# A nanobody against a Bradyrhizobium neutral endopeptidase

The target is a neutral endopeptidase from Bradyrhizobium, and the sequence used here may be just one domain of it. The binder is a nanobody (VHH) of 118 residues. Nothing here rests on measurement: all structures and effects on binding are predicted.

Target sequence: MSDPVSTIFEKASVKQGTEMTEAILSIDAFIEGNNQRAPLQIIVFAPERTDQSEYACLVRAPSLLGPDKLIYGIDQEQAKSLAIGFVKRLLKDKRLVDGSGKALKF

Starting binder sequence: QVQLVETGGGLVQPGGSLKLSCAASGSILSFNLMGWYRQAPGKQRELVATMSSDGDINSEDSVKGRFTISRDNAKNTVYLQMNSLKPEDTAVYYCNAATYLDGYKNYWGQGTQVTVSS

In silico complex, binder last:
Amino acid sequence: MSDPVSTIFEKASVKQGTEMTEAILSIDAFIEGNNQRAPLQIIVFAPERTDQSEYACLVRAPSLLGPDKLIYGIDQEQAKSLAIGFVKRLLKDKRLVDGSGKALKF
Amino acid sequence: QVQLVETGGGLVQPGGSLKLSCAASGSILSFNLMGWYRQAPGKQRELVATMSSDGDINSEDSVKGRFTISRDNAKNTVYLQMNSLKPEDTAVYYCNAATYLDGYKNYWGQGTQVTVSS
């Protein structure tokens, strides 16, 4: 069963089959600093098999990364764990808020 | 240059317990993920349990409730407490550490044998 990754948000590049069709993490928020809020969108897609007999999660965070980044693992669970940890590192020491300015935890 | 050394394997009767240790040659917080895999004769290596540098834990369904991963950051050591051992748990257990901080890399220990037999 595949769900639409986003009916309201930008969609990942989709290949035939299940590649890059599921998000395992989606953050839609703002980074607050100096009395300003910058929009932030992060999507981590489910791990997909690569040509190198590994798995990779695509991480999309245009305002922080620019181009998408692949985070590899030797299996699906390692790739997911490493990708989630990578996002936590990107957001270390950043203040995340929603549209009303309420702090968000990640 | 990274070294991982497993200890604590051995022979144990069904229902018994073992605690595996994996000592790293450097700070385990420099790795993004550490954990345990196992490989039984004639089978593919499988994930047992992992812990991220932030303390998030993932474990295989077949060991949940019986195996517990933990760490001691001061000793740069990750542990696997294995309780209620079954013959099906017989395998070589490998410590794994992974990082993406300087390119994607995986490091493996030499393995320690766990044998569960009457």
């Amino acid at each position: 069963m595949s769900d639409p990754v986003s009916t309201i948000f930008e969609k990942a590049s989709v290949k035939q089959g299940t590649e890059m069709t599921e998000a395992i993490l989606s953050i839609d928020a703002f980074i607050e600093g100096n009395n300003q809020r910058a929009p932030l969108q992060i999507i981590v897609f489910a791990p997909e098999r690569t040509d190198q007999s590994e798995y990779a999660c695509l991480v999309r965070a245009p305002s922080l990364l620019g181009p998408d980044k692949l985070i590899y693992g030797i299996d699906q669970e390692q790739a997911k764990s490493l990708a989630i940890g990578f996002v936590k590192r990107l957001l270390k020491d950043k203040r995340l808020v929603d549209g009303s300015g309420k702090a968000l935890k990640f | 240059q990274v070294q991982l050394v497993e200890t604590g394997g051995g022979l144990v009767q069904p229902g018994g317990s073992l605690k595996l240790s994996c000592a790293a040659s450097g700070s385990i917080l420099s790795f993004n993920l550490m954990g345990w895999y196992r490989q039984a004769p004639g089978k593919q290596r499988e994930l047992v349990a992992t812990m991220s540098s932030d303390g998030d834990i993932n474990s295989e369904d077949s060991v949940k409730g019986r195996f517990t991963i933990s760490r001691d950051n001061a000793k740069n050591t990750v542990y696997l407490q294995m309780n209620s051992l079954k013959p099906e748990d017989t395998a070589v257990y490998y410590c794994n550490a992974a990082t993406y901080l300087d390119g994607y890399k995986n490091y493996w220990g030499q393995g320690t044998q766990v044998t569960v037999s009457s």

Residues are numbered sequentially along each chain, without an antibody numbering scheme. The site centers on a helical stretch of the target that presents polar E77, Q78 and S81, hydrophobic L82, I84 and F86, the small G85, and positively charged K88 and R89. Beside it lie a strand (I71, Y72, G73), the loop residues I74 and D75, and E54 from another loop.

In the starting design, the binder's CDR1 places L33 against the helix, while CDR2 offers D56 to target K88 and N58 to target E77. CDR3 spans both helix and strand, and framework residues Y37 and W108 meet target I74. Each variant is built on the best design so far and compared with it.

## CDR3 and CDR2 along the helix and strand

After L101->E in CDR3, the binder is predicted to bind more tightly. The leucine simply rests against target R89, whereas the glutamate forms a salt bridge with it. A hydrophobic side chain can use the carbon stem of an arginine but offers nothing to its charged tip, so the gain plausibly comes from pairing that charge. E101 is carried forward.

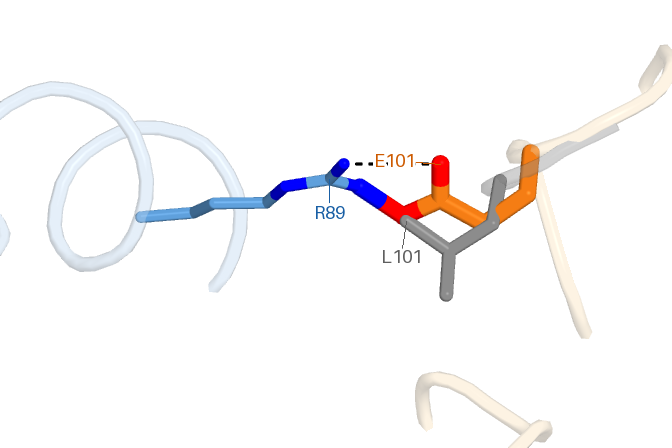
Binder mutation L101->E beside target R89, with the old side chain in gray, the new one in orange and target residues in blue. Throughout, dashed lines are the polar contacts of just the one model drawn; the text counts only contacts that most of the models share.

Following Y104->D in CDR3, predicted binding to the target is reduced. The tyrosine lies against target E54, Y72 and G73 and hydrogen-bonds to the backbone of I74. The aspartate only grazes target L70 and Y72, and a new contact between binder Y100 and target I71 does not make up the difference. A short, charged side chain probably cannot cover the surface that the ring covers, and it may also be repelled by target E54. Y104 stays.

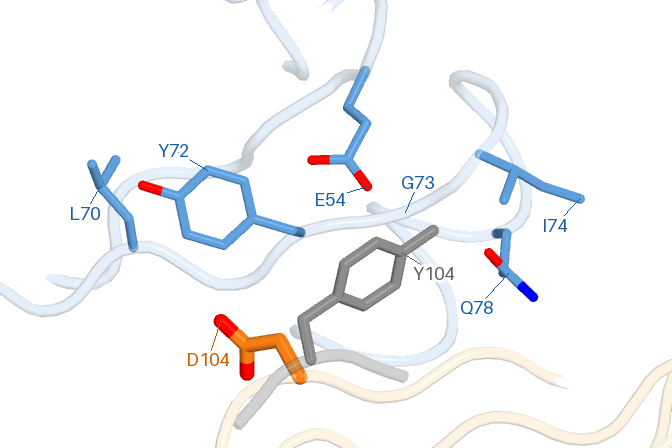
Binder mutation Y104->D among target E54, L70, Y72, G73, I74 and Q78.

For the binder in complex with the target, D54->E in CDR2 is predicted to be an affinity-enhancing change. The aspartate hardly reaches target G85 and K88, while the glutamate, one methylene longer, settles against K88. No salt bridge appears, so the likely benefit is better reach, with a negative charge still near the lysine. Binder E54, not to be confused with the target's own E54, is kept.

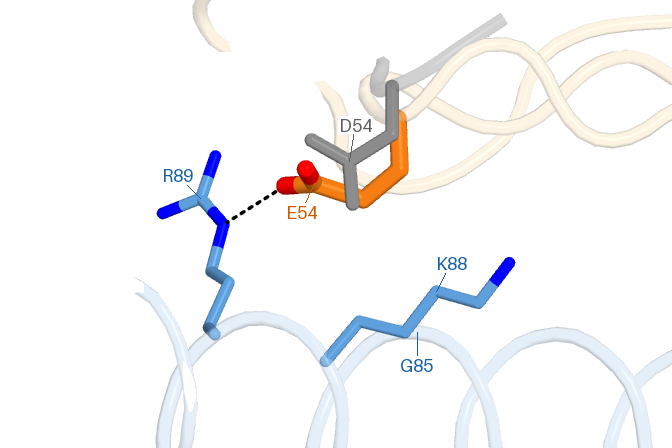
Binder mutation D54->E near target G85, K88 and R89.

With Y100->W/D102->G/Y104->F, all in CDR3, predicted binding comes out stronger than for the best design so far. Y100 sits on target L82 and F86. The larger W100 keeps those contacts, extends to R89 and hydrogen-bonds to the backbone of L82. Binder position 102 has no lasting contact as either aspartate or glycine.

At binder position 104, removing the hydroxyl gives up hydrogen bonds to target Q78 and the I74 backbone. The phenylalanine still covers target E54, Y72 and G73, and now also presses against I74 and L82. Broader aromatic packing around L82 is a reasonable explanation, although the gain cannot be assigned to any one mutation. All three are carried forward.

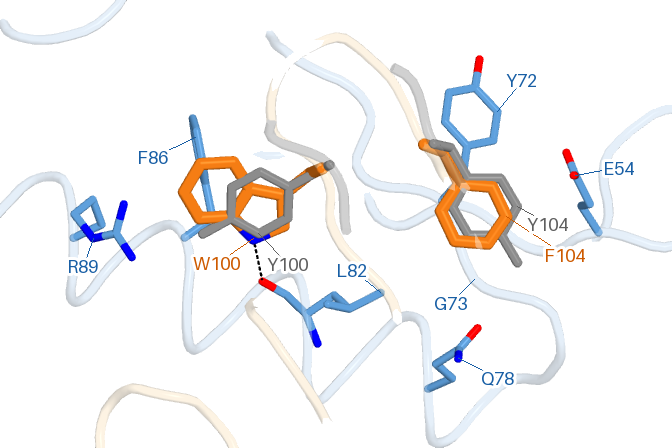
Binder mutations Y104->F and Y100->W with target E54, Y72, G73, Q78, L82, F86 and R89.

For the E54->D/W100->Y/F104->M variant, predicted affinity falls sharply relative to the best design so far. Binder D54 still touches target K88 in this model. Y100 lies on target L82, G85 and F86 and hydrogen-bonds to the backbone of G85 instead of L82, but it does not reach R89. M104 retains target E54 and Y72 while losing G73, I74 and L82, and binder Y37 picks up a contact with I74.

A flexible methionine may be a poor substitute for a flat ring. However, the other two mutations undo parts of earlier gains, so the cause may be shared. None of the three is kept.

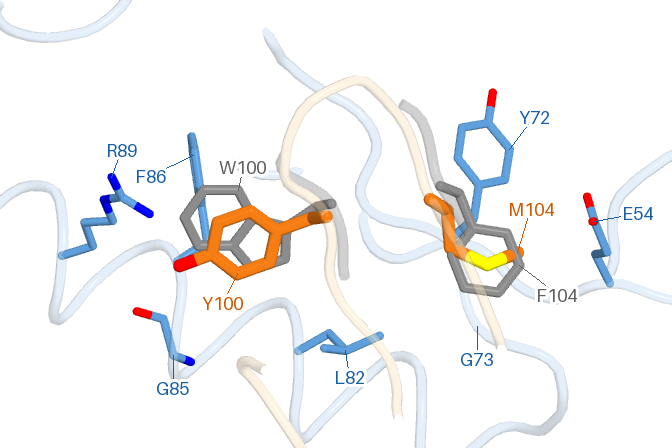
Binder mutations F104->M and W100->Y with target E54, Y72, G73, L82, G85, F86 and R89.

## The helix face around Q78 and S81

After L33->N/D56->E/N106->E, the binder is expected to bind much more loosely. In the best design so far, L33 of CDR1 lies on target Q78, S81 and L82, and D56 of CDR2 forms a salt bridge with K88. N106 of CDR3 touches target I74 and hydrogen-bonds to Q78. The variant cannot be placed reliably on the target, so there are no new contacts to interpret, and this result alone does not separate the three mutations. The variant is set aside.

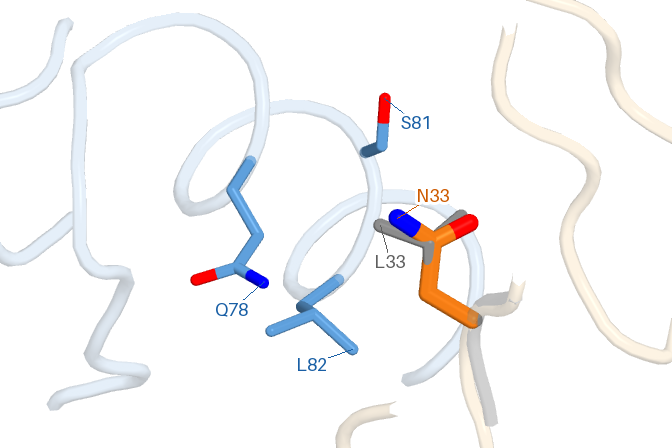
Binder mutation L33->N beside target Q78, S81 and L82, with the variant laid onto the earlier design's pose.

Following L33->V, predicted binding is greatly reduced. Valine still touches target S81 and L82 but loses Q78, while binder Y37 gains a contact with target I74. Both side chains are hydrophobic, so the difference probably lies in size and shape: valine is a carbon shorter and branches closer to the backbone. L33 stays.

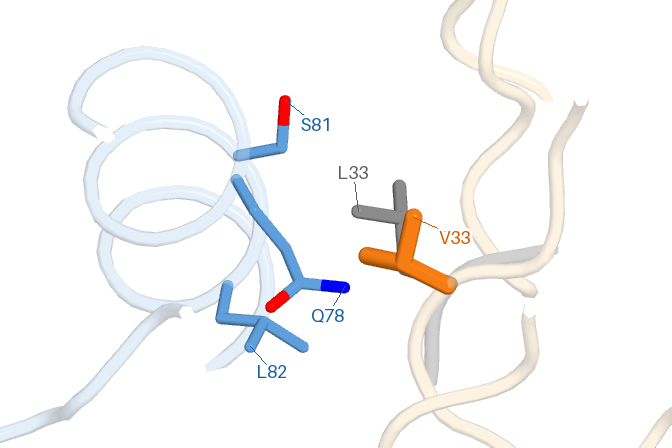
Binder mutation L33->V against target Q78, S81 and L82.

For the binder in complex with the target, N106->E alone is predicted to be a strongly affinity-reducing change. The asparagine's contact with target I74 and hydrogen bond to Q78 give way to a complex with no dependable arrangement. Glutamate is longer and charged, and its side chain cannot donate a hydrogen bond, any of which could matter here. This mutation could by itself account for the loss in the earlier triple variant that contains it, which therefore says little about N33 or E56. N106 is retained.

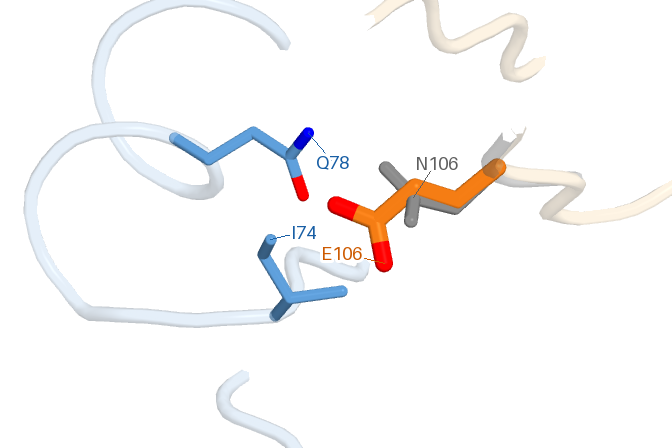
Binder mutation N106->E near target I74 and Q78, with the variant superposed on the earlier design's pose.

With L33->I, predicted binding comes out far weaker than for the best design so far. Isoleucine keeps target Q78 and L82 but loses S81. The disturbance also spreads: binder F104 leaves target L82, binder N106 loses its hydrogen bond to Q78, and binder Y37 comes against I74.

Isoleucine and leucine are isomers, so size alone cannot explain this. Like valine, isoleucine branches at the beta carbon, which suggests that the site prefers leucine's more distant branch. L33 again stays.

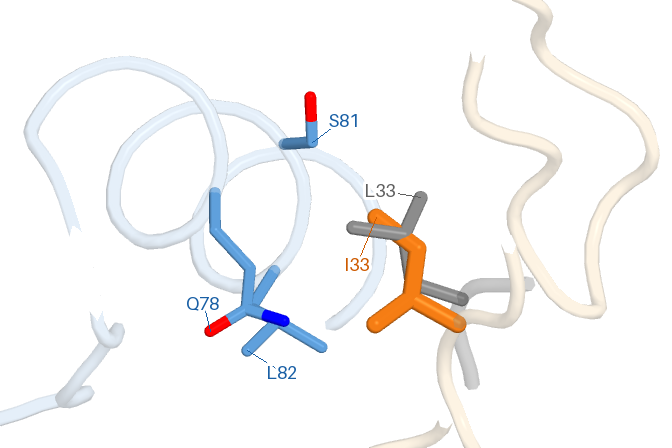
Binder mutation L33->I against target Q78, S81 and L82.

For the N32->Y/L33->M/N58->Y variant, predicted affinity drops steeply. Beforehand, N32 of CDR1 only brushes target L82 and R89, L33 covers the middle of the helix, and N58 of CDR2 hydrogen-bonds to target E77. Afterwards, the position of the binder is uncertain. Two added rings and a reshaped residue 33 could crowd the interface, but there are no trustworthy contacts to confirm this or single out a mutation. The variant is dropped.

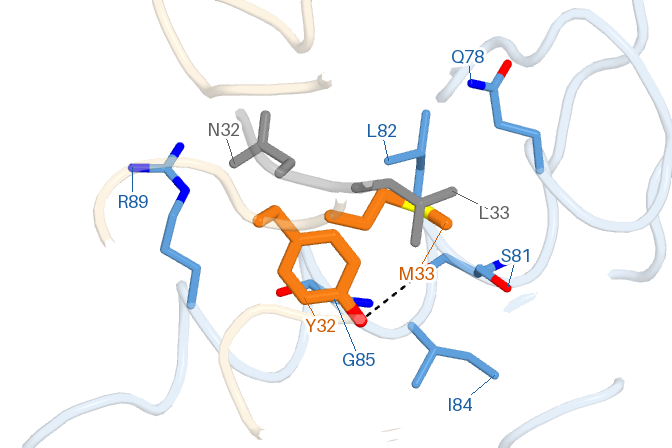
Binder mutations L33->M and N32->Y with target Q78, S81, L82, I84, G85 and R89.

After N106->D, the binder is predicted to bind far more loosely. The model again yields no reliable complex in place of the one where N106 meets target I74 and Q78. Aspartate is almost the same size as asparagine, so the extra length of glutamate is unlikely to be the whole problem at this position. Both acids remove the amide's hydrogen-bond donor and introduce a negative charge where hydrophobic I74 would be a neighbor. A neutral amide seems better suited, and N106 remains.

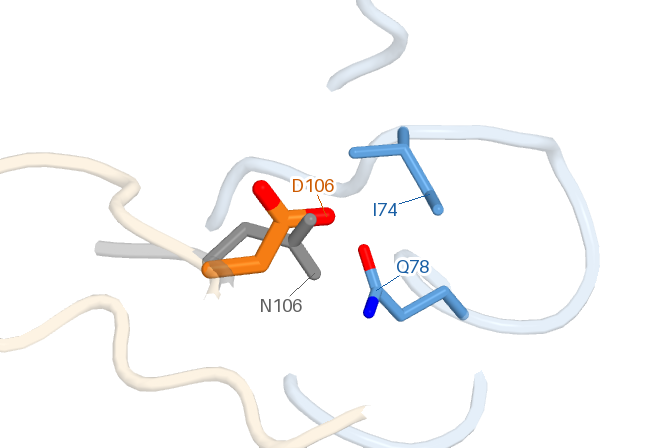
Binder mutation N106->D near target I74 and Q78, with the variant laid onto the earlier design's pose.

Following T50->Q in CDR2, predicted binding is reduced. Threonine makes only a glancing contact with target S81, whereas glutamine hydrogen-bonds to S81 and to the backbone of E77. The contacts do not explain the loss. Burying a longer polar side chain may cost more than its hydrogen bonds return, a reminder that added contacts need not improve a design. T50 is kept.

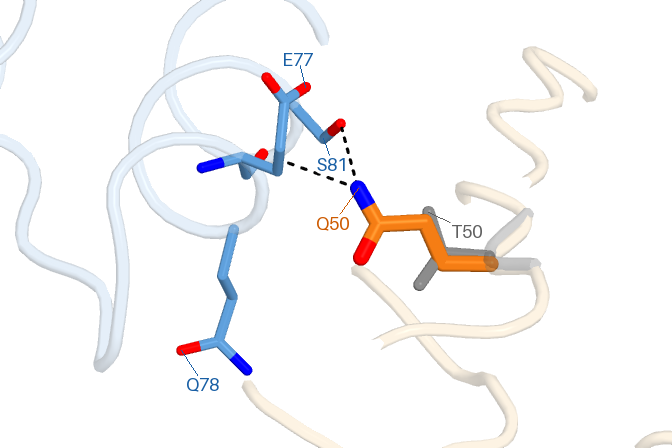
Binder mutation T50->Q beside target E77, Q78 and S81.

## Partners of E77, K88 and R89

For the binder in complex with the target, E54->G/N58->K/E101->L is predicted to lower affinity greatly. The mutations remove the glutamate lying on target K88, the asparagine bonded to E77 and the glutamate paired with R89. A lysine might in principle pair with target E77, but no credible binding geometry emerges to show it. Losing both acids near the positive end of the helix is a plausible cause, though the effect of K58 cannot be separated from it. The variant is not kept.

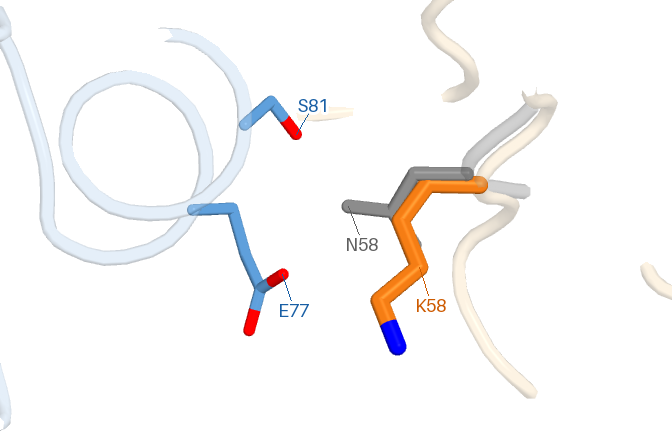
Binder mutation N58->K near target E77 and S81.

With E54->I/N58->D/N106->D, predicted binding comes out much weaker than for the best design so far. The original side chains meet target K88, E77 and the I74/Q78 pair, respectively, while the variant has no well-defined placement. D58 would face another acid in target E77, and I54 would offer no charge to K88. Yet N106->D causes a large predicted loss alone, so neither idea is tested cleanly. The best design so far is unchanged.

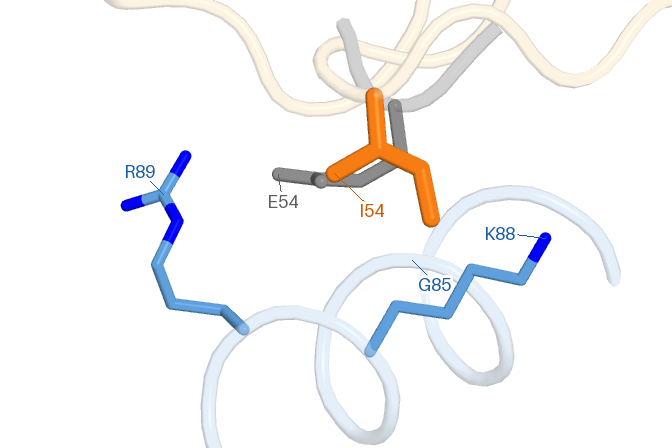
Binder mutation E54->I near target G85, K88 and R89, with the variant superposed on the earlier design's pose.

For the L33->N/D56->T/E101->D variant, predicted affinity falls a long way. A polar residue replaces the leucine on target Q78, S81 and L82, the partner of K88 loses its charge, and the partner of R89 is shortened. Each could weaken the interface, but the modelled complex is too uncertain to tell which does. These mutations are discarded.

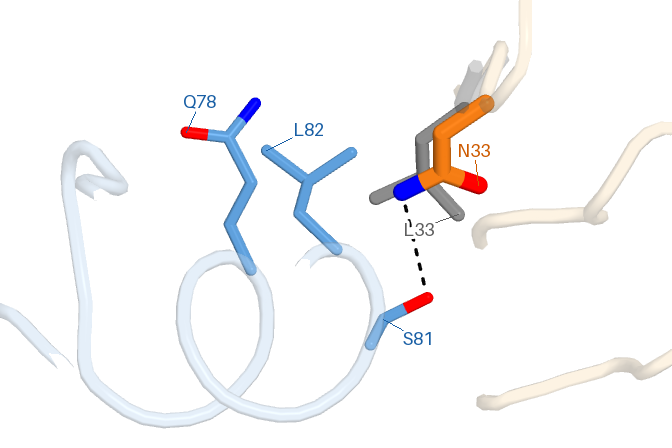
Binder mutation L33->N against target Q78, S81 and L82.

## Side chains facing Q78, K88 and the strand

After N96->A in CDR3, the binder is expected to bind much more loosely. The asparagine hydrogen-bonds to target Q78, whereas alanine makes no persistent contact with the target. Binder F104 also loses touch with target E54. The hydrogen bond may therefore help position CDR3 as well as contribute directly. N96 stays.

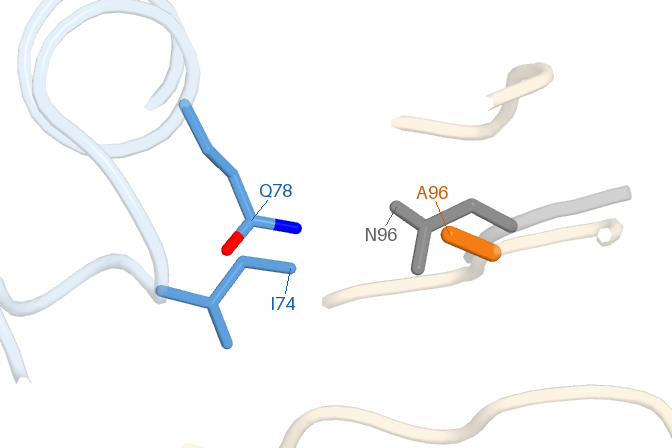
Binder mutation N96->A near target I74 and Q78.

Following D56->Q in CDR2, predicted binding is sharply reduced. Aspartate both lies against target K88 and forms a salt bridge with it. Glutamine still touches K88 and adds I84, but the salt bridge is gone, and binder F104 slips away from target L82. The charge pair appears to be worth more than the extra packing, so D56 is retained.

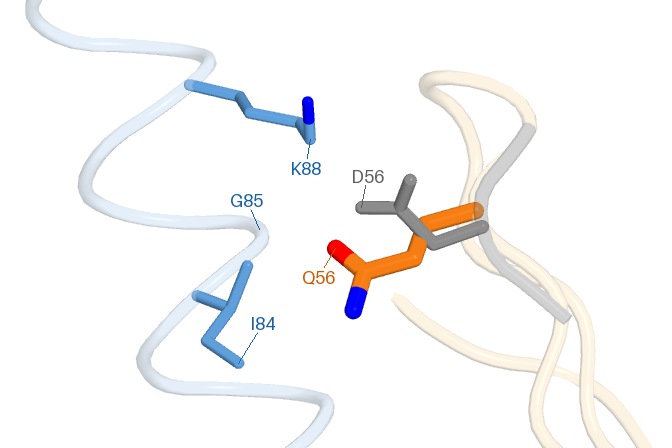
Binder mutation D56->Q with target I84, G85 and K88.

For the binder in complex with the target, F104->Q is predicted to be a strongly affinity-reducing change. Phenylalanine spans target E54, Y72, G73, I74 and L82. Glutamine meets only Y72, touching it and hydrogen-bonding to its backbone. Binder N106 also loses target I74, while binder Y37 gains it. Taken with the aspartate and methionine variants, this suggests that the position needs the breadth of an aromatic ring. F104 stays.

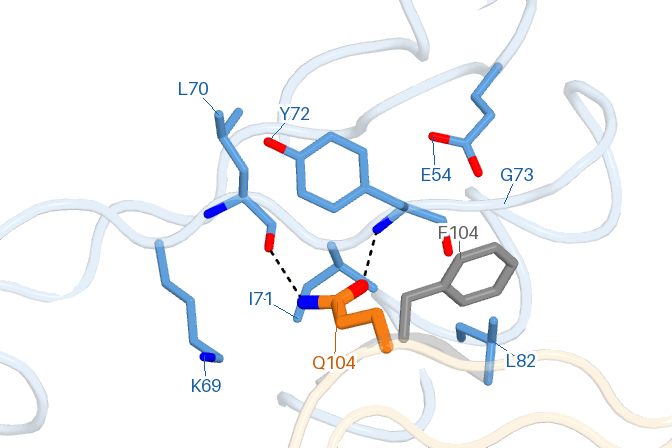
Binder mutation F104->Q among target E54, Y72, G73, L82 and neighboring residues.

With N96->D, predicted binding comes out far weaker than for the best design so far. N96 hydrogen-bonds to target Q78, but with aspartate the binder has no reliable position on the target. Alanine removes the amide altogether, while aspartate keeps its shape and trades the donor group for a charge. Both results point to a need for the neutral amide, and N96 is kept.

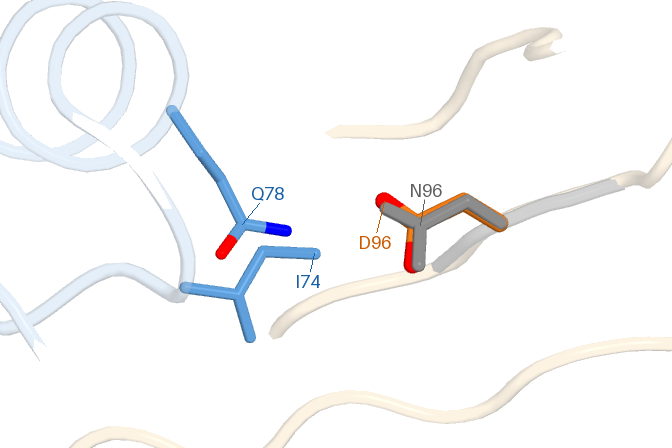
Binder mutation N96->D near target I74 and Q78, with the variant laid onto the earlier design's pose.

## What the target wants from a binder

The best design overall carries D54->E/Y100->W/L101->E/D102->G/Y104->F. It is predicted to bind far better than the starting design, and its interface is modelled with confidence.

Final binder sequence: QVQLVETGGGLVQPGGSLKLSCAASGSILSFNLMGWYRQAPGKQRELVATMSSEGDINSEDSVKGRFTISRDNAKNTVYLQMNSLKPEDTAVYYCNAATWEGGFKNYWGQGTQVTVSS

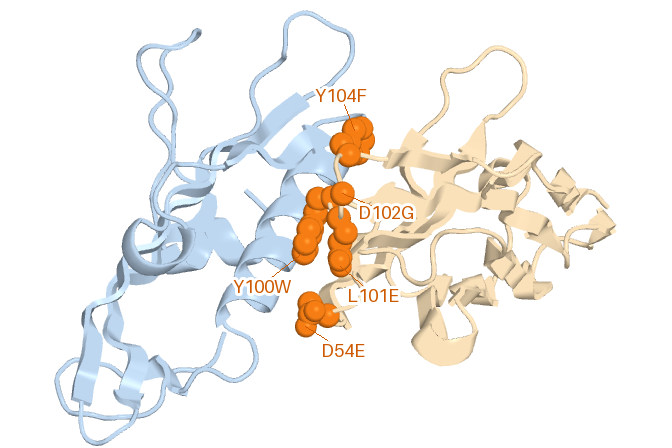
The whole final complex, with the target in pale blue, the binder in pale orange and side chains that differ from the start as orange spheres.

The predictions favor a hydrophobic core around target L82, built from binder L33, A98, W100 and F104. Position 33 calls for leucine, and position 104 for an aromatic ring that also covers the target's strand. Tryptophan at 100 reaches target F86 and R89, although W100, G102 and F104 are supported only as a group.

Around that core, the predictions favor neutral amides at binder positions 96 and 106 for target Q78, and acids at the positive end of the helix: binder E54 and D56 for K88, and E101 for R89. Binder N58 and L47 meet target E77, Y37 meets D75 and W108 meets I74, but none of these is tested alone.

The changes to avoid, by the same predictions, are beta-branched residues at binder position 33, acids at 96 or 106, and loss of the amide at 96 or the charge at 56. New hydrogen bonds are no sure remedy: glutamine makes them at both 50 and 104, yet the existing threonine and aromatic ring are predicted to serve better.